Substitutions in a minibinder against a Chitinophagaceae outer membrane protein

The target is an outer membrane protein with a beta-barrel domain, from Chitinophagaceae.

Target sequence, possibly a single domain of the protein: MKRIFLLLAFAGTFAAANAQTKIGLKGGLNVADWGGEDADNIDAKIGFHVGGYANFKVGNKFSIQPELTYSTQGGKIDRPGDDTKIRFNYINIPVMVKYELIQGLNAQFGPQFGFAVSRKTKTGDVTVDVNDAYKGFDLGLGIGASYEFPSTPVGIDARYIFGLSRLDDDGDAKLFNRVFQLGITYTLWSGK

Starting binder sequence: DEEEEELRKKILKILLEVITEISDEILEELKKNGGEDDEETIIAAAPVITFHAMFTAAVNQALQ

Modelled complex:
């Protein structure tokens, strides 16, 4: 197992050294909630994401784009009286495969690996840490599109992430992250 | 010009430093919550290691 991951890291490093490459920053809005069989009364929460990415062109129309972002996720539970706010914040590592549909416009699809930084709930003035009740690792699947404006370092990115791993650590609840992301990208460097 | 190129390189070096520190923190947290040989820990660590290696390679290319 360890040898396979080291070989993948070496292969990725070798490919990156030989690929047409971009490095950039991204950030924008999240619309997040929880889905699944036990997510009946969970409403969307507005959040944000910010981070960096590298893009490696691996074919004529294909590229691989690993990213590292800070992402505020969760949702709201509507209640008579005070709502309960779910505040799960992550460092996410999406690894997106991008396909160029036309110049600058890409479809994108790939896994996302999330690592919880903070897991809290808030009802009224009471905030509760629920780190022990929920899993710290989150596996998801992203799909979307991006567009880079011609002759500028600026682009836009839209992505929907379906959580694939349950949030509840003891296995009683079927709850999954769901996040819609809309953001801006800025290319810091582009190699040839 | 030379001033813009030096600023770009400085920004890229800082970005690599931040990304490296975050990657190291995630890996240390994974070791604390699981074993080094635990299958779930290895699976979670793989994307962090791979991302850091690829991003480092990209920055090294940019700094040439």
């Amino acid at each position: 197992m360890k040898r396979i991951f080291l070989l993948l890291a070496f292969a990725g490093t070798f490919a990156a050294a030989n690929a047409q490459t971009k490095i950039g920053l991204k950030g924008g809005l999240n619309v997040a909630d929880w889905g699944g069989e036990d997510a009946d009364n969970i409403d969307a929460k507005i959040g944000f994401h910010v981070g960096g990415y590298a893009n490696f062109k691996v074919g004529n129309k294909f590229s691989i784009q690993p990213e590292l972002t800070y992402s505020t996720q969760g949702g709201k539970i509507d209640r008579p009286g005070d709502d309960t706010k779910i505040r799960f914040n992550y460092i996410n590592i999406p690894v997106m495969v991008k396909y160029e549909l036309i110049q600058g416009l890409n479809a994108q699809f790939g896994p996302q690996f999330g690592f919880a930084v903070s897991r809290k709930t808030k009802t009224g003035d009471v905030t509760v840490d629920v780190n022990d009740a929920y899993k710290g690792f989150d596996l998801g699947l992203g799909i979307g599109a991006s567009y880079e404006f011609p002759s500028t370092p600026v682009g836009i990115d839209a992505r929907y992430i379906f959580g694939l791993s349950r949030l509840d650590d003891d296995g009683d609840a079927k709850l999954f992250n769901r996040v819609f992301q809309l953001g801006i990208t800025y290319t810091l460097w582009s190699g040839k | 010009d030379e001033e813009e190129e030096e600023l770009r390189k400085k920004i890229l070096k800082i970005l690599l430093e931040v990304i490296t520190e975050i990657s190291d923190e995630i890996l240390e947290e994974l070791k604390k919550n699981g074993g080094e040989d635990d299958e779930e820990t290895i699976i979670a660590a793989a994307p962090v290691i791979t991302f850091h290696a690829m991003f480092t390679a990209a920055v090294n290319q940019a700094l040439q």

All structures and outcomes here are computed predictions, judged at the binding interface, and none is measured.

Candidate 1. Introduced into the starting binder, which is the first reference, Leu15Arg, Glu39Gln, Ile42Asn and Pro47Gly are predicted to be a large setback for binding. The candidate has no reliable placement on the target. In the reference, binder Leu15 in helix 1 rests against target Leu25. In helix 2, binder Ile42 meets target Lys2 and Phe5, Pro47 meets target Phe113, and Glu39 has no steady partner. Losing this nonpolar packing may explain the result, though the substitutions cannot be judged separately.

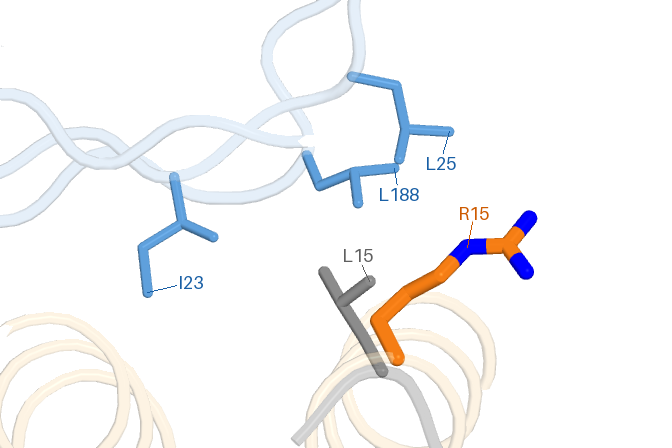
Leu15Arg, with the old side chain in gray, the new one in orange, and target Ile23, Leu25 and Leu188 in blue. Each close-up shows one of several predicted models, with close polar atoms joined by dashes; the description keeps to bonds found in a majority of the models.

Candidate 2. The modelled interface after Ala58Val and Ala62Ile is plausibly far less stable. Both alanines lie late in binder helix 2, Ala58 against target Ile23 and Phe56, and Ala62 against target Trp189. With the substitutions, no dependable complex emerges. Valine and isoleucine are still hydrophobic, so the likelier problems are added bulk and beta branching, which helices tolerate less well than alanine.

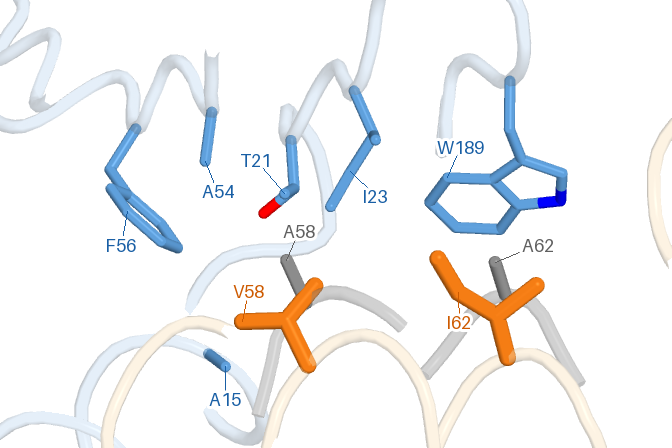
Ala58Val and Ala62Ile, with target residues including Ile23, Phe56 and Trp189.

Candidate 3. Gln61Glu with Ala62Lys is likely a severe setback for predicted binding. In the reference, binder Gln61 hydrogen bonds to target Thr21 and joins binder Ala62 against target Trp189. The candidate's position on the target is uncertain. Glutamate lacks the hydrogen bond donor of glutamine, and lysine puts a long charged chain where a methyl group sat, so either could disturb this patch.

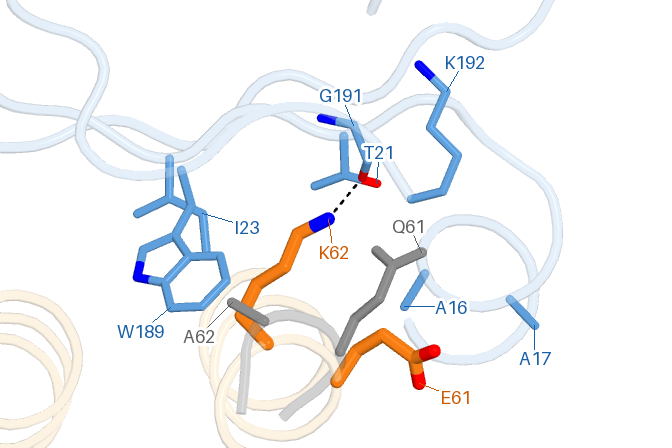
Gln61Glu and Ala62Lys, with target residues including Thr21, Trp189 and Lys192.

Candidate 4. The binder is altered by Ala58Asn and Ala62Phe. Its predicted grip on the target is thereby greatly loosened, and no clear binding arrangement remains. Asparagine would bring a polar amide to target Ile23 and Phe56. Phenylalanine could in principle stack with target Trp189, but may lack the room. Together with candidate 2, this suggests that at least one of these binder positions needs to stay small.

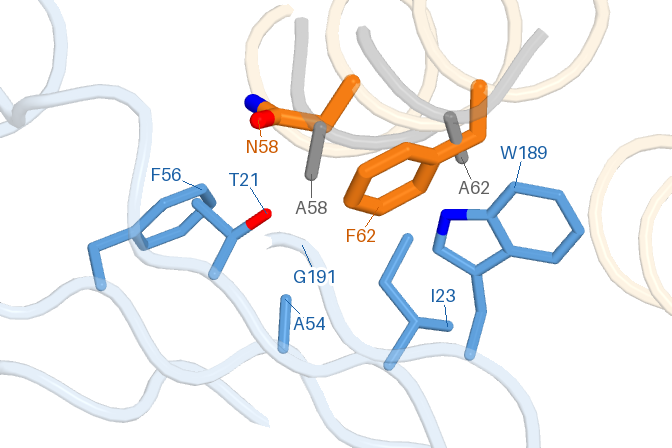
Ala58Asn and Ala62Phe, with target residues including Ile23, Phe56 and Trp189.

Candidate 5. Introduced into this binder, Ile26Leu and Glu40Lys are a predicted improvement for binding. In helix 1, binder Leu26 lies against target Ile91 and Phe115, just as isoleucine does. Binder position 40 in helix 2 has no steady contact with either charge. Leucine may suit the helix or the hydrophobic patch better, but the unchanged contacts do not show which substitution helps. Both are carried into the new reference.

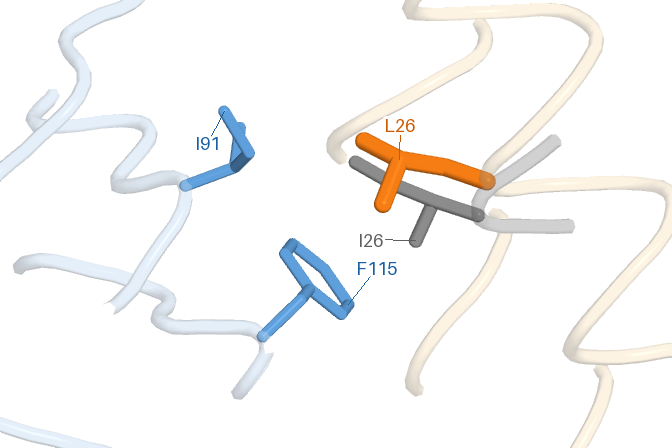
Ile26Leu, with target Ile91 and Phe115.

Candidate 6. After Phe55Trp and Gln61His, the computed interface is plausibly much less stable. Binder Phe55 in helix 2 sits among target Ile23, Tyr53 and Ala54, where the larger indole may not fit. Histidine may also be unable to reproduce the hydrogen bond from binder Gln61 to target Thr21. Both ideas remain inferences, since the candidate cannot be placed with confidence.

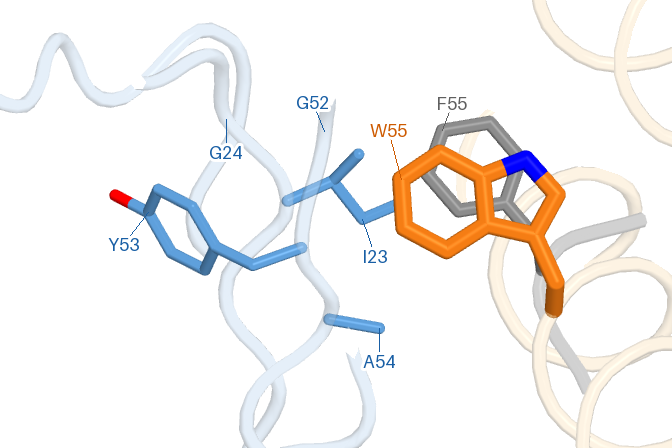
Phe55Trp, with target residues including Ile23, Tyr53 and Ala54.

Candidate 7. Glu2Asp with Glu39Pro is likely a wash for predicted binding. Neither binder position holds a steady target contact before or after, and proline is probably tolerated because it falls near the start of helix 2. Elsewhere, binder Ala45 gains contact with target Phe5, and binder Ile49 and Ala53 with target Ala9, without evident benefit. The reference stays candidate 5.

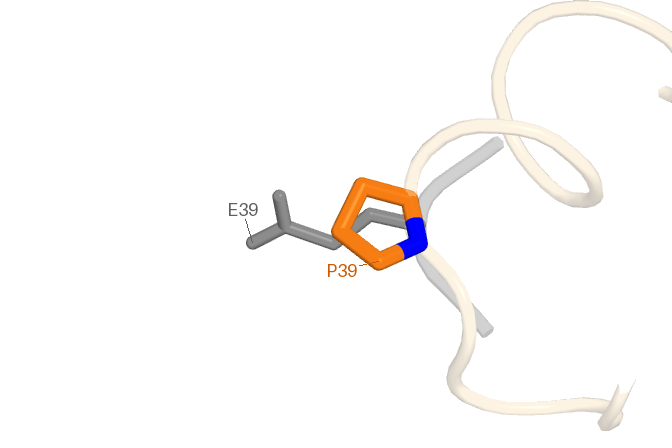
Glu39Pro, with the old binder laid onto the new pose and no target residue near enough to draw.

Candidate 8. The binder is altered by Leu12Tyr, Ile43Val, Ala46Arg and Gln61His. Its expected grip is thereby much weakened, leaving no trustworthy pose. In the reference, binder Leu12 in helix 1 nestles against target Ile23 and Leu188. Binder Ala46 lies on target Phe5, which binder Ile43 only grazes. Tyrosine and arginine would add bulk and polarity to these nonpolar contacts, while histidine again puts the hydrogen bond to target Thr21 at risk.

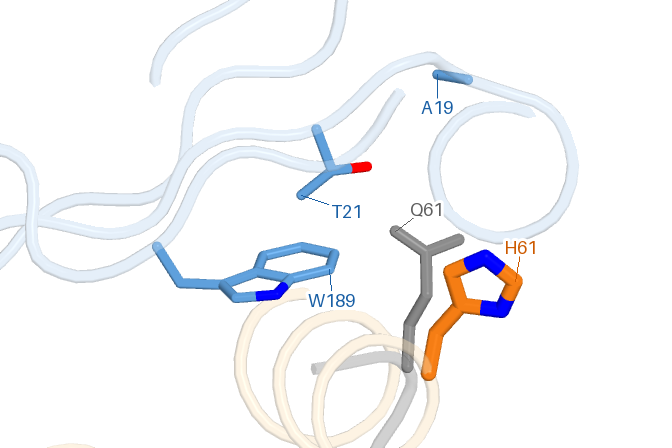
Gln61His, with the variant laid onto the earlier design's pose beside target Ala19, Thr21 and Trp189.

Candidate 9. Introduced together, Ile43Met and Val48Ile are a neutral change for predicted binding. Both lie in binder helix 2. Met43 skims target Phe5 as isoleucine does, and Ile48 keeps the contacts of valine with target Ile93 and Phe115. Similar chemistry against the same partners may explain the similar result, and this candidate is not adopted.

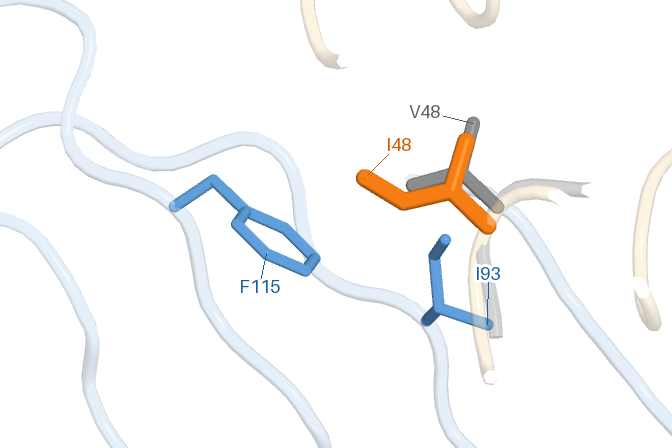
Val48Ile, with target Ile93 and Phe115.

Candidate 10. The modelled interface after Ile19Val and His52Asn is plausibly less stable. Neither binder position 19 in helix 1 nor 52 in helix 2 touches the target consistently, before or after, so direct contacts do not explain the decline. The smaller side chains might alter packing within the binder.

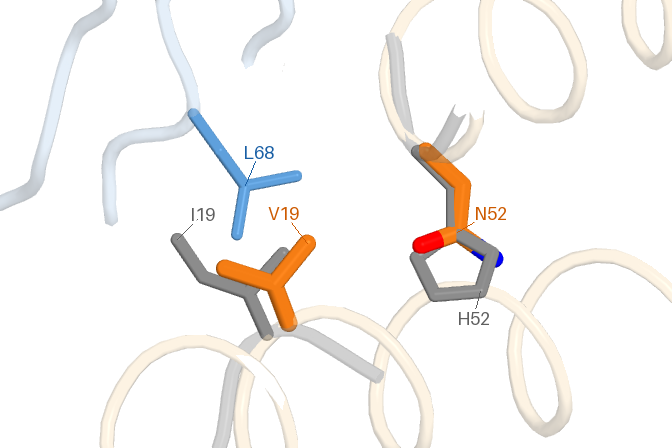
Ile19Val and His52Asn, with target Leu68.

Candidate 11. Arg8Tyr with Leu15Tyr is likely a major setback for predicted binding. In helix 1 of the reference, binder Arg8 lies along target Leu188 and Trp189, and binder Leu15 meets target Leu25. The candidate finds no convincing pose, perhaps because rigid rings cannot fit where more flexible chains do. Both substitutions tried at Leu15 accompany large losses, although neither is tested alone.

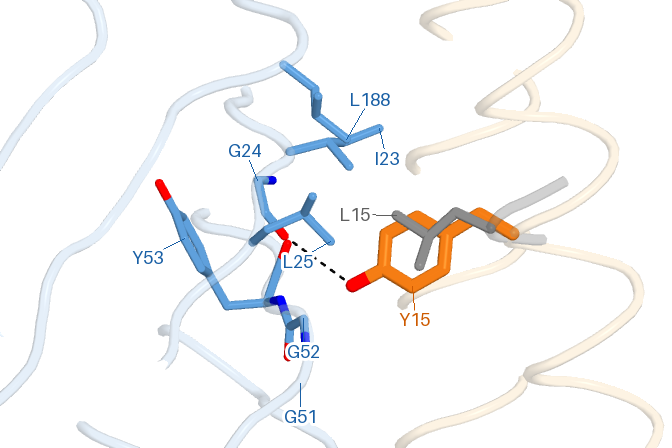
Leu15Tyr, with target residues including Ile23, Leu25, Tyr53 and Leu188.

Candidate 12. The binder is altered by Leu30Val, Ile43Thr, Ala46Arg and Gln61Ala. Its predicted grip is thereby sharply loosened, and its placement becomes unreliable. Shortening binder Leu30 in helix 1 may weaken its contact with target Phe115. Threonine and arginine would make the surface facing target Phe5 more polar, and alanine cannot offer a side-chain hydrogen bond to target Thr21. Any of these could contribute.

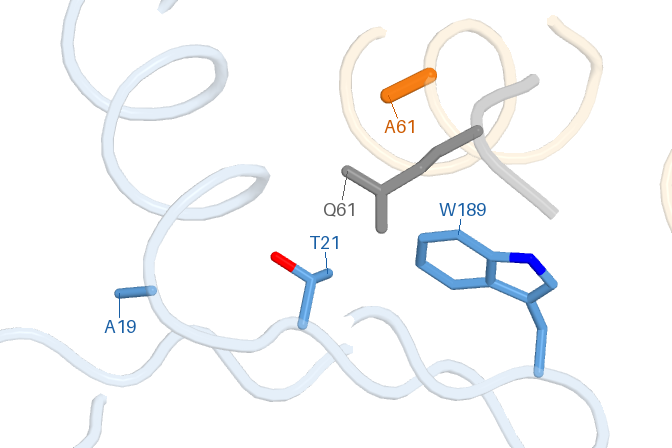
Gln61Ala, with target Ala19, Thr21 and Trp189.

Candidate 13. Introduced into the reference, Glu29Met and Ile43Met are a computed improvement for binding. Binder Glu29 in helix 1 has no steady partner, whereas Met29 brushes target Phe115 and Ala116. Binder position 43 goes from grazing target Phe5 to settling against target Met1 and Phe5. Flexible nonpolar chains plausibly extend the hydrophobic contact. Ile43Met is also part of the neutral candidate 9, so any benefit from it may depend on context. This candidate becomes the reference.

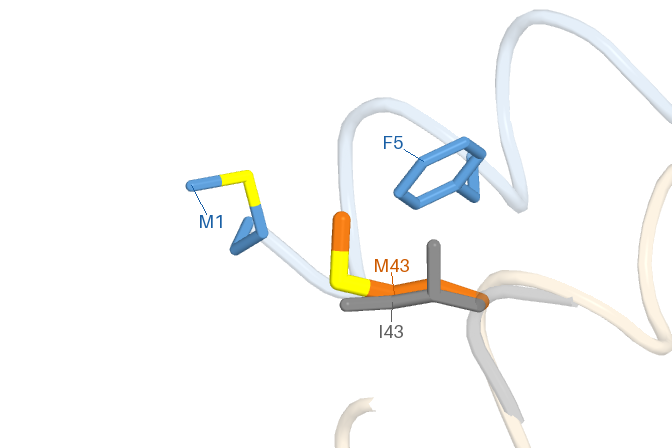
Ile43Met, with target Met1 and Phe5.

Candidate 14. The predicted interface after Leu7Arg and Val48Ile is plausibly more stable. Binder position 7 in helix 1 makes no lasting target contact in either form, and binder Ile48 retains target Ile93 and Phe115 as partners. The contacts leave the gain unexplained. Arginine may suit an exposed site, or isoleucine may fill its space better here, although it brings no evident gain in candidate 9. Both substitutions join the reference.

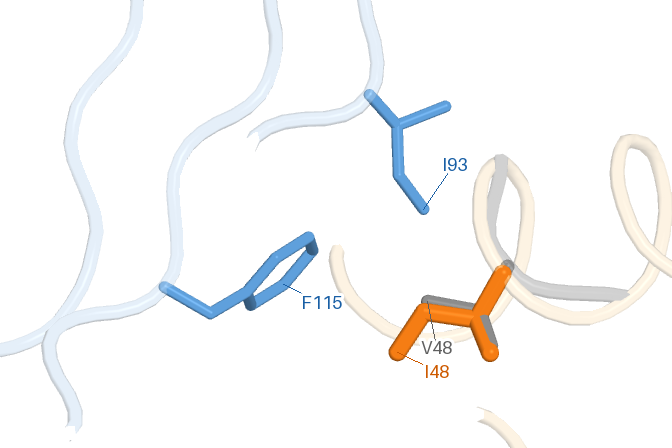
Val48Ile, beside target Ile93 and Phe115.

Candidate 15. The combination of Asp1Ser, Ile19Val, Thr50Gly and Gln61Arg is likely an improvement in predicted binding. Binder Arg61 keeps the hydrogen bond to target Thr21 and the contact with target Trp189. It also reaches target Ala17 and hydrogen bonds to the backbone of target Ala19. Binder position 1 stays free of steady contacts, and Val19 meets target Leu68, as Ile19 does in the current reference. Binder Gly50 gives up a faint contact with target Leu8, and binder Phe55 loses target Ala54. The reach and hydrogen bond donors of arginine offer a reasonable explanation, but its effect is not isolated. All four substitutions are kept.

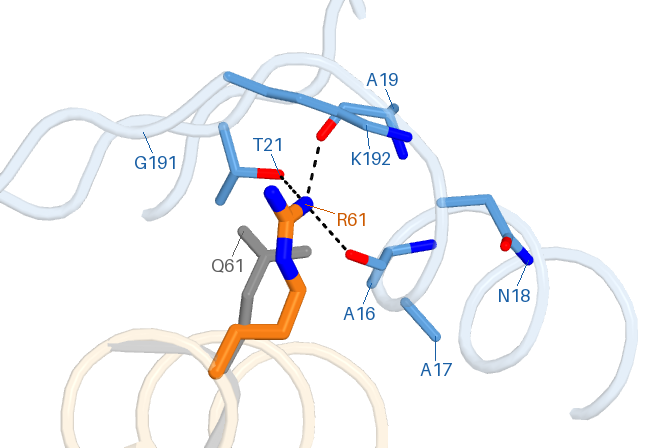
Gln61Arg, with target residues including Ala17, Ala19 and Thr21.

Candidate 15 is the best design overall, with a confidently modelled interface and predicted binding far better than that of the start. It carries Asp1Ser, Leu7Arg, Ile19Val, Ile26Leu, Glu29Met, Glu40Lys, Ile43Met, Val48Ile, Thr50Gly and Gln61Arg.

Final binder sequence: SEEEEERRKKILKILLEVVTEISDELLEMLKKNGGEDDEKTIMAAAPIIGFHAMFTAAVNRALQ

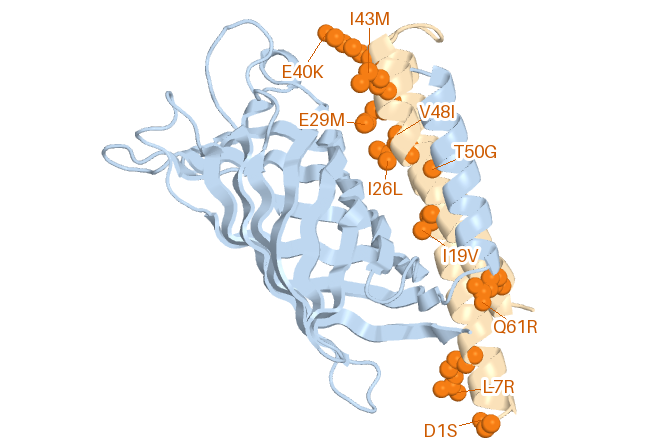
The whole final complex, with the target in pale blue, the binder in pale orange, and side chains that differ from the start as orange spheres.

The predictions favor a binder that lays a largely hydrophobic face of two helices across the target's strands. On helix 1, this means aliphatic side chains: binder Ile11, Leu12 and Leu15 cover the patch of target Ile23, Leu25 and Leu188, while binder Val19, Ile22 and Leu26 cover target Leu68, Ile91 and Phe115. The long chain of binder Arg8 lies against target Trp189.

On helix 2, the compact binder residues Ala44 and Pro47 meet target Phe137 and Phe113, and binder Ile48 meets target Ile93 and Phe115. The larger binder residues Phe51, Met54 and Phe55 spread over target Ile23, Tyr53, Phe56 and Pro66 through Leu68. Near the end of this helix, the predictions favor alanine at binder positions 58 and 62, and at 61 a flexible hydrogen bond donor, glutamine or arginine, that reaches target Thr21. Methionines at binder positions 29 and 43 accompany a gain but are not among the main contacts of the final interface.

The predictions disfavor enlarging binder Ala58 and Ala62 together, putting charged, polar or bulkier aromatic side chains into the established hydrophobic contacts, and placing glutamate, histidine or alanine at binder position 61. Every candidate combines substitutions, so these preferences are inferred from groups of changes.